Q: The target is an ACT domain-containing protein from Coriobacteriia, possibly just one domain of it: MESAMIDQLTVCLPNEPGKLAQMSRAMGANNIQIHALMVADTTDFGIIRIVCDRPQDALSLLLGLGYDATLTQVVGIEVSDVPGGLGVLLDHLASADLNVEYAYTCPMGGRTVDIVKVTGEPLAIKLRESGLMMVSAEELCTPRQIV

The starting design is a 94-residue minibinder: SPLLFFDALSEREARRVVRAILRELERATGRTDLTRESIRVRSETRREARVLVVDLETGEVIARVSLRRRDDGDVRGVILVEDGQRDVFFAVRR

This is the structural model for those sequences.
Amino acid sequence: MESAMIDQLTVCLPNEPGKLAQMSRAMGANNIQIHALMVADTTDFGIIRIVCDRPQDALSLLLGLGYDATLTQVVGIEVSDVPGGLGVLLDHLASADLNVEYAYTCPMGGRTVDIVKVTGEPLAIKLRESGLMMVSAEELCTPRQIV
Amino acid sequence: SPLLFFDALSEREARRVVRAILRELERATGRTDLTRESIRVRSETRREARVLVVDLETGEVIARVSLRRRDDGDVRGVILVEDGQRDVFFAVRR
Repeated sequence: MESAMIDQLTVCLPNEPGKLAQMSRAMGANNIQIHALMVADTTDFGIIRIVCDRPQDALSLLLGLGYDATLTQVVGIEVSDVPGGLGVLLDHLASADLNVEYAYTCPMGGRTVDIVKVTGEPLAIKLRESGLMMVSAEELCTPRQIV
Repeated sequence: SPLLFFDALSEREARRVVRAILRELERATGRTDLTRESIRVRSETRREARVLVVDLETGEVIARVSLRRRDDGDVRGVILVEDGQRDVFFAVRR
């Protein structure tokens, strides 16, 4: 079960101009490839959610630079790239008695993967019994082939 | 003069902020051993503070908390819980 969970980088930034760009440049300078990013902006804080190729290295980098960051366990689910595909996914999760806290798209070279933060107890059992096609962390950490 | 975040709070306000942090973390982690002494201030400005919550026996970071005081006196916070569980938002009324 834990091998099916994806480490999402979660960072709290002040809502100030240039802070996200500064962080992104630091990650790029250390050869960390961002695959997907979501900004959950509130009036008071920016919460940045990132799926990248080297989450543990990214966390160590950001903590060493003084950012408030942690890793959050999420799931990656391959979805059909058709209208209504997200709705089917959400209905499926609800049928498994799983709550969705947020979701965002992670493109994967012709595949569409949704990153989803799910809750529910017992989580591992409900995910397994859901029958959803989960994408492994290894697949997200594998460099893409460039033609 | 109240130049920094915690200096600008009354004692009652500070206690309420601490209680909110600890309550949310107990809910998120199931821990019952966290106290005011678990809270460490990492940085402060006039309107913002960054706080760690640590395990007093091991020194491990349990959570990272960002706090902001709004113009109306309310305190807003976000807690990044270590071990990847979730981010938690809260508010404390003046």

How does it sit?

A: It lays its β-strands across the target's strands and loops, with hydrophobic contacts around target Cys12, Phe45 and Ile47 and several salt bridges. All structures and binding effects here are computed, not measured, and may be mistaken.

Q: Call the best design so far the reference. Binder Arg76, on strand 4, packs against target Asp44 and forms a salt bridge with it. R76A: keep or toss?

A: Either; predicted binding is about the same, so the reference stands. Alanine still touches Asp44, and the bridge seems dispensable.

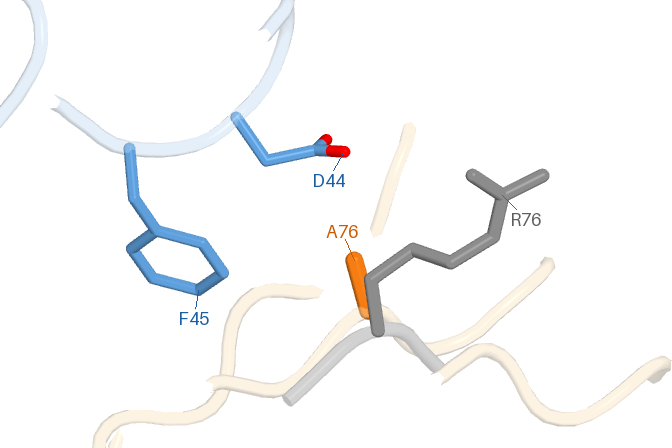
R76A beside target Asp44 and Phe45, with the old side chain gray, the new one orange and target residues blue. Only one of the repeated predictions is pictured each time, with dashes for its possible hydrogen bonds; a bond that most other predictions lack is treated as absent in the text.

Q: Binder Leu80, on strand 4, rests on target Val11, Cys12, Asp68 and Ala69, while binder loop residue Glu82 grazes target Ala69 and Thr70. What is the net effect of L80I with E82L?

A: A large predicted loss, with no reliable pose. Branched isoleucine may fit leucine's spot poorly, but either mutation could be responsible.

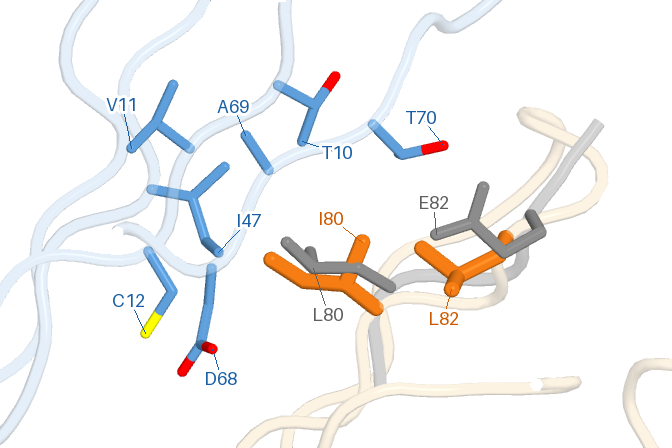
L80I and E82L near target Val11, Cys12, Asp68, Ala69 and Thr70.

Q: Binder Arg50, on strand 2, pairs with target Asp68 and hydrogen-bonds to the backbone of target Gly66. Does R50L raise, lower or preserve binding?

A: It lowers predicted binding sharply and leaves the placement uncertain. Leucine can make neither polar contact, which probably matters.

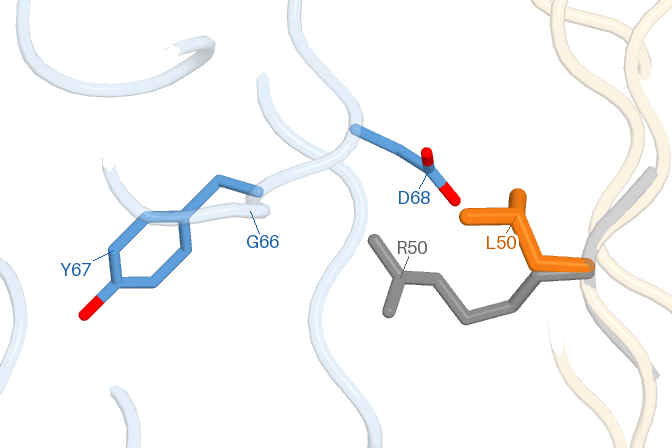
R50L laid onto the earlier pose, by target Gly66, Tyr67 and Asp68.

Q: Binder Arg68, on strand 3, lies against target Asp44 and Phe45. Keep or toss R68K?

A: Either; modelled binding hardly moves, and arginine stays. Lysine touches the same pair, so another long, positive side chain apparently serves.

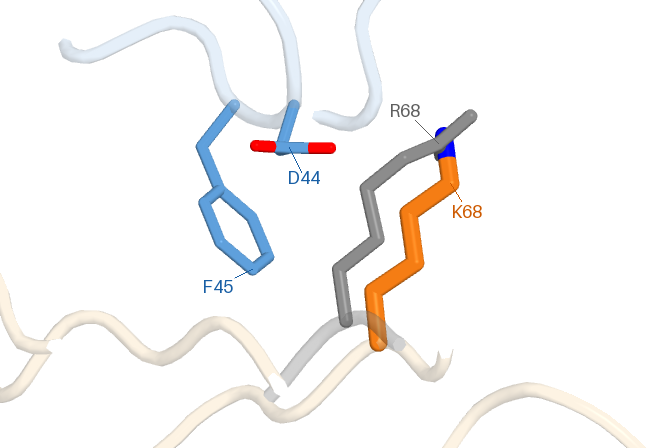
R68K beside target Asp44 and Phe45.

Q: Back at binder Arg76, the partner of target Asp44, what does R76G do overall?

A: No net effect is predicted, and the reference holds. Glycine only brushes target Asp44 and Phae45, but binder Arg68 gains a hydrogen bond to the target's Thr43 backbone and binder Val78 reaches target Cys12, perhaps compensating.

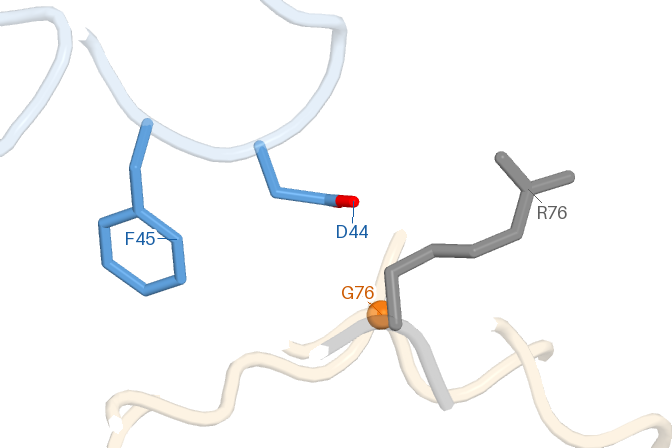
R76G beside target Asp44 and Phe45.

Q: Binder Gly84, in a loop, makes backbone-to-backbone hydrogen bonds with target Leu71 and Gln73. Does G84T raise, lower or preserve binding?

A: It lowers predicted binding, and no dependable pose emerges. The loop may need a backbone shape that comes easily only to glycine.

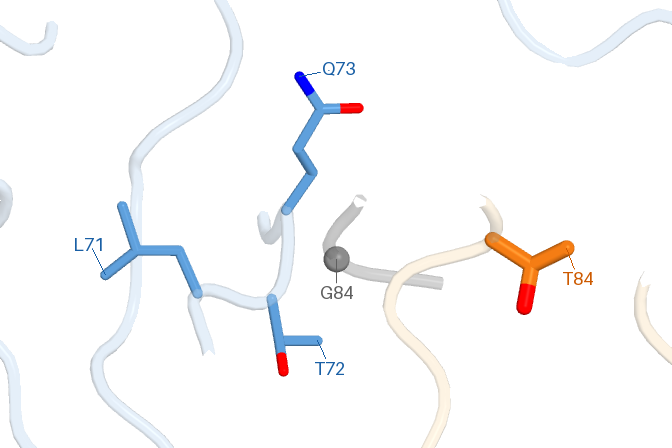
G84T laid onto the earlier pose, by target Leu71, Thr72 and Gln73.

Q: This step returns to binder Arg50, which holds target Gly66 and Asp68. R50A: keep or toss?

A: Toss; computed binding worsens and the pose is uncertain. With both alanine and leucine losing, arginine's polar contacts look important.

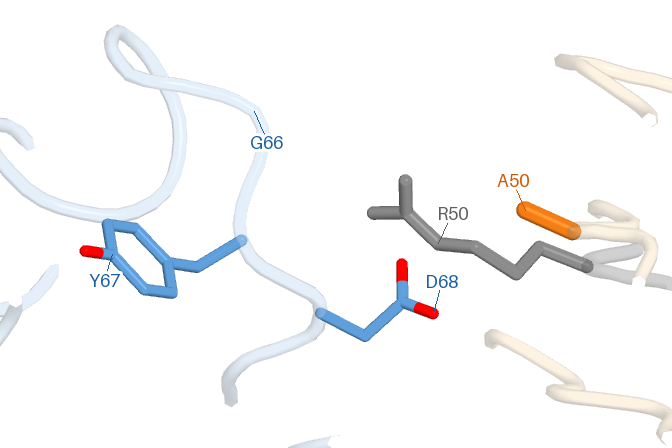
R50A near target Gly66, Tyr67 and Asp68.

Q: Binder Arg70, on strand 3, forms a salt bridge with target Asp44. What is the net effect of R70Y?

A: A predicted loss. Tyrosine leans on Asp44 and hydrogen-bonds to it, but this probably cannot replace the charge pairing.

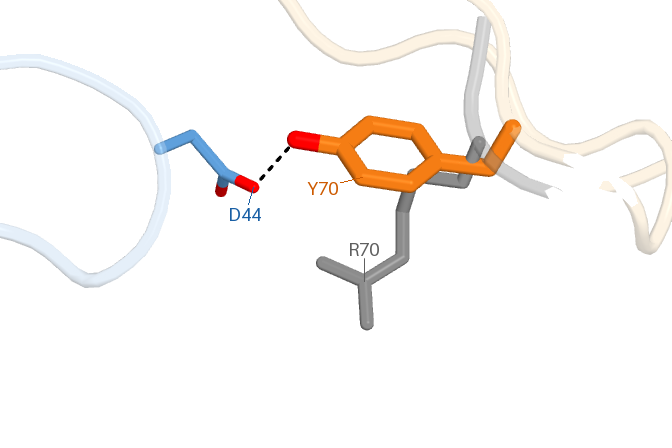
R70Y by target Asp44, with the old binder laid onto the new pose.

Q: Binder Phe89, on strand 5, contacts target Thr42 and Ile47. Does F89I raise, lower or preserve binding?

A: It roughly preserves modelled binding, so phenylalanine stays. Isoleucine keeps both contacts, while binder Val78 and Asp87 reach target Cys12 and Ile47, respectively. The ring seems optional.

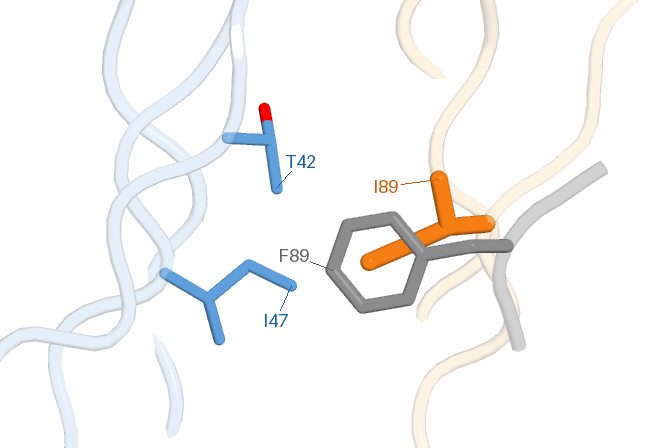
F89I beside target Thr42 and Ile47.

Q: Binder Asp83, in a loop, skims target Thr70 and Leu71. Keep or toss D83H?

A: Toss; predicted binding worsens. Histidine skims only Thr70, and such faint contacts don't explain the loss.

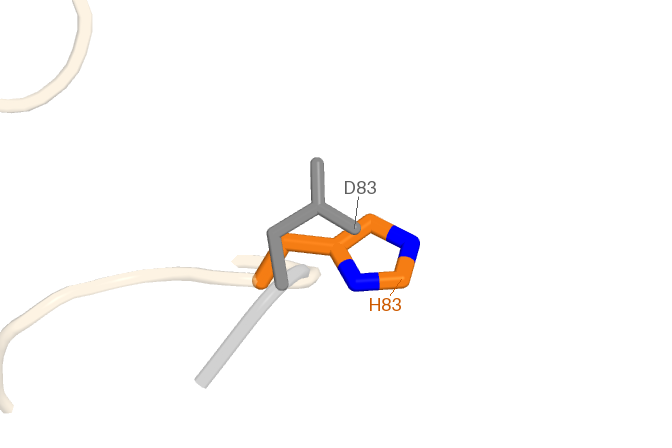
D83H, with no target residue close enough to draw.

Q: Binder Asp87, on strand 5, forms a salt bridge with target Arg49. What is the net effect of D87E?

A: A predicted gain, making this the reference. Glutamate retains the bridge and also packs against target Ile47; its extra methylene probably supplies the reach.

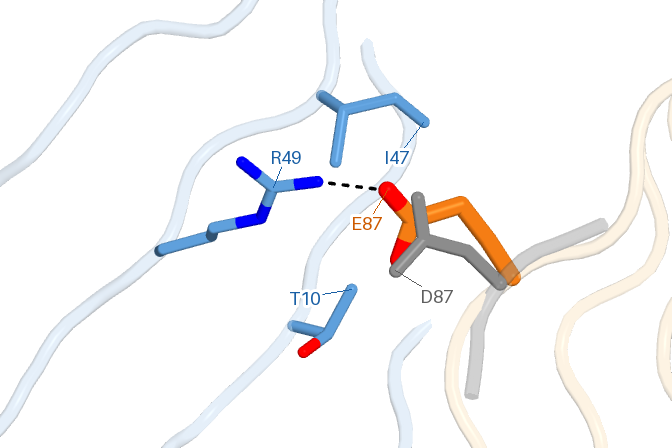
D87E near target Thr10, Ile47 and Arg49.

Q: Binder Arg68 now pairs with target Asp44 and touches target Phe45, while binder Arg86, on strand 5, pairs with target Glu101. Does R68V with R86F raise, lower or preserve binding?

A: It lowers computed binding. Valine still touches Phae45, but the new phenylalanine finds no steady partner. Two salt bridges vanish, and either could account for the drop.

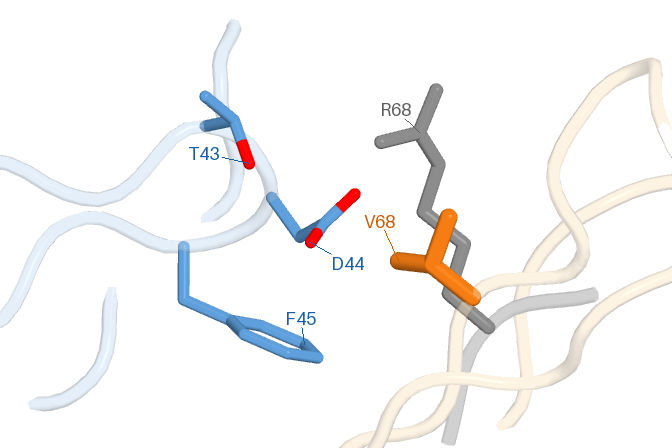
R68V near target Thr43, Asp44 and Phe45.

Q: Binder Arg70 bridges to target Asp44, and binder Phe89 rests on target Thr42 and Ile47. R70A with F89M: keep or toss?

A: Toss; predicted binding worsens. Methionine keeps both contacts, but alanine hardly reaches Asp44. Binder Arg42 also loses its hydrogen bond to target Gly66, while binder Arg68 gains a bridge to target Glu16. Given R70Y, the missing charge is the likelier cause, though this step doesn't isolate it.

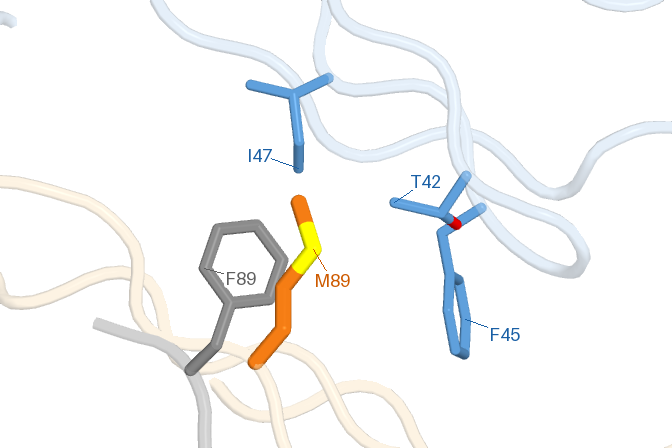
F89M near target Thr42, Phe45 and Ile47.

Q: Binder Ser66 and Val78, on strands 3 and 4, both touch target Phe45, and the serine hydrogen-bonds to target Asp68. What is the net effect of S66L with V78M?

A: A modelled gain, and both join the reference. Leucine covers target Cys12, Leu13, Pro14 and Phe45, while methionine spans target Cys12, Phe45 and Ile47. Filling this hydrophobic patch plausibly outweighs losing the serine's hydrogen bond and the one from binder Arg50 to target Gly66. Neither mutation can be credited alone.

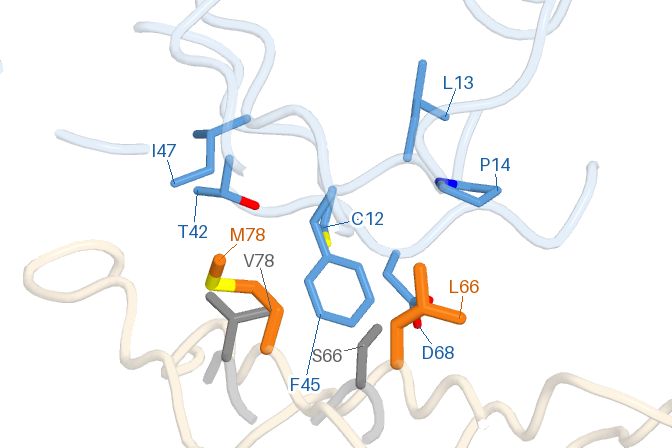
S66L and V78M among target Cys12, Leu13, Pro14, Phe45 and Ile47.

Q: Binder Glu48, on strand 2, touches target Pro14 and sits near the like charge of target Glu16. Does E48R raise, lower or preserve binding?

A: It lowers predicted binding. Arginine keeps Pro14, bridges to Glu16 and hydrogen-bonds to the target's Asp44 backbone. Among other shifts, however, binder Arg42 and Arg64 lose target Gly66 and Leu63, respectively. Relieving one repulsion may disturb the fit elsewhere.

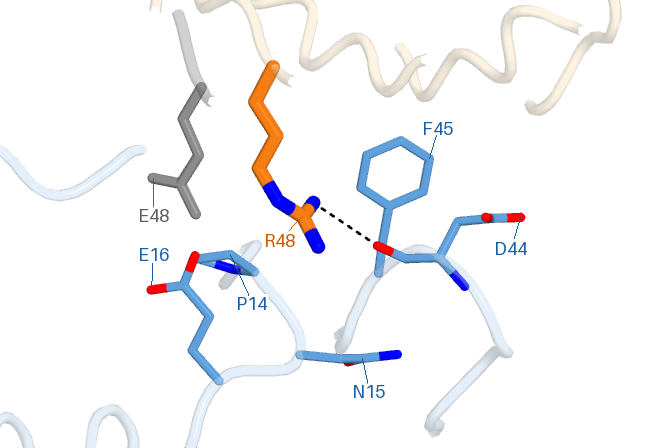
E48R near target Pro14, Glu16 and Asp44.

Q: Binder Ile62, on strand 3, has no steady target contact, and the binder's Gly84 backbone now hydrogen-bonds to target Thr72. Keep or toss I62V with G84P?

A: Toss; computed binding worsens. Neither new residue holds the target, and binder Gln85 trades its hydrogen bond to target Lys117 for one to target Leu71. Proline may distort the loop, consistent with G84T, though I62V could contribute.

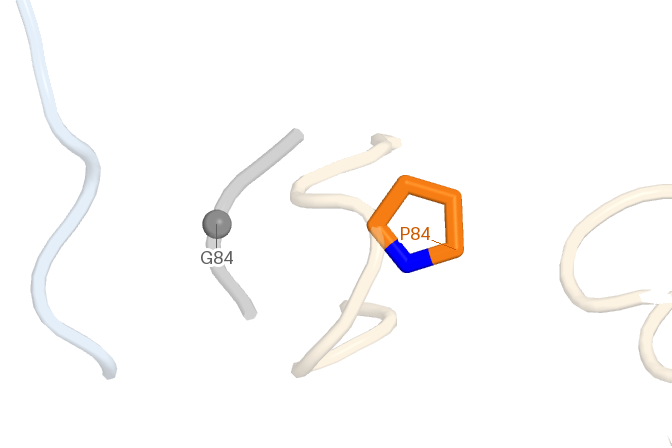
G84P, with the old binder laid onto the new pose and no target residue near enough to draw.

Q: Binder Leu66 covers target Cys12, Leu13, Pro14 and Phe45. What is the net effect of L66H?

A: A large predicted loss. Histidine keeps all but Leu13, while binder Glu48 and Arg68 slip off target Pro14. A polar ring probably suits this greasy patch poorly.

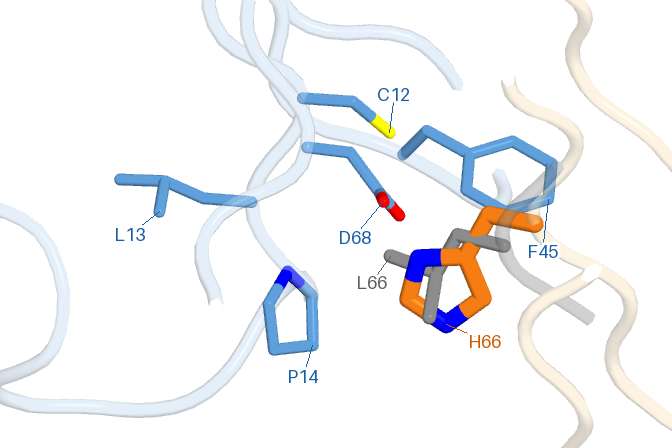
L66H among target Cys12, Leu13, Pro14 and Phe45.

Q: Binder Arg76 now lies against target Phae45 as well as bridging to target Asp44. Does R76A raise, lower or preserve binding in this reference?

A: It raises predicted binding and is carried forward. Alanine touches both residues, and binder Arg70 now packs against Asp44 too. The same mutation was neutral earlier, so the intervening changes, perhaps the bulkier binder Met78 nearby, may favor a small residue here.

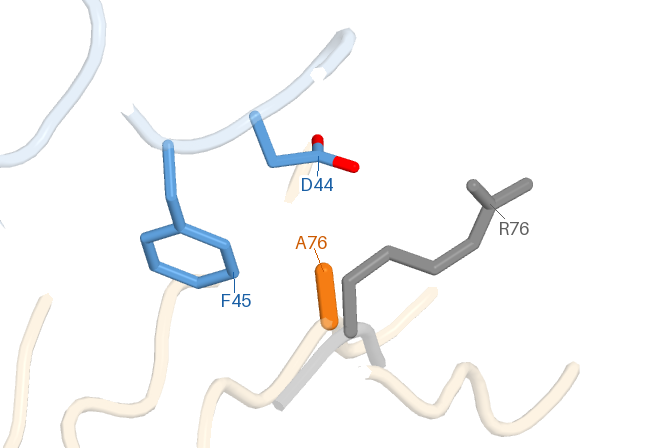
R76A next to target Asp44 and Phe45.

Q: Which design is best overall?

A: The one carrying S66L, R76A, V78M and D87E, predicted to bind far better than the start, with a confidently modelled interface: SPLLFFDALSEREARRVVRAILRELERATGRTDLTRESIRVRSETRREARVLVVDLETGEVIARVLLRRRDDGDVAGMILVEDGQREVFFAVRR

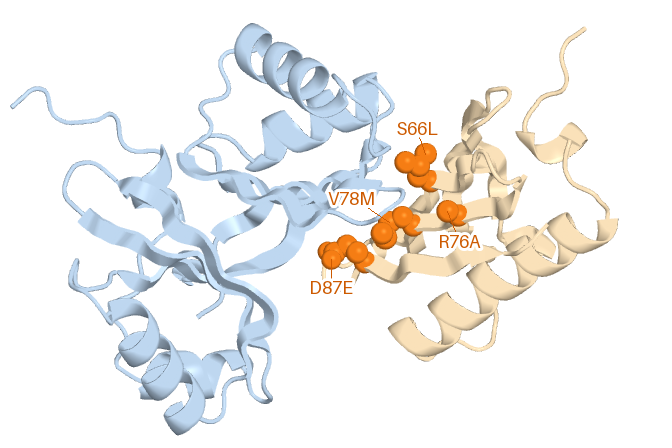
The final complex, target pale blue and binder pale orange, with side chains that differ from the start as orange spheres.

Q: What does this target want from a binder?

A: The predictions favor sizeable hydrophobic side chains over target Cys12, Pro14, Phe45 and Ile47, supplied by binder Leu66 and Met78, with Leu80 alongside. With those in place, alanine suits binder position 76. In the starting design, position 89 accepts isoleucine and position 68 lysine.

Around that core they favor complementary charges: binder Arg50 for target Asp68, binder Arg70 for target Asp44, and binder Glu87, in preference to aspartate, for target Arg49. The binder's loop does best keeping Asp83 and Gly84.

They disfavor histidine at binder position 66, uncharged replacements at 50 or 70, and arginine at 48, where a new salt bridge comes with weaker predicted binding.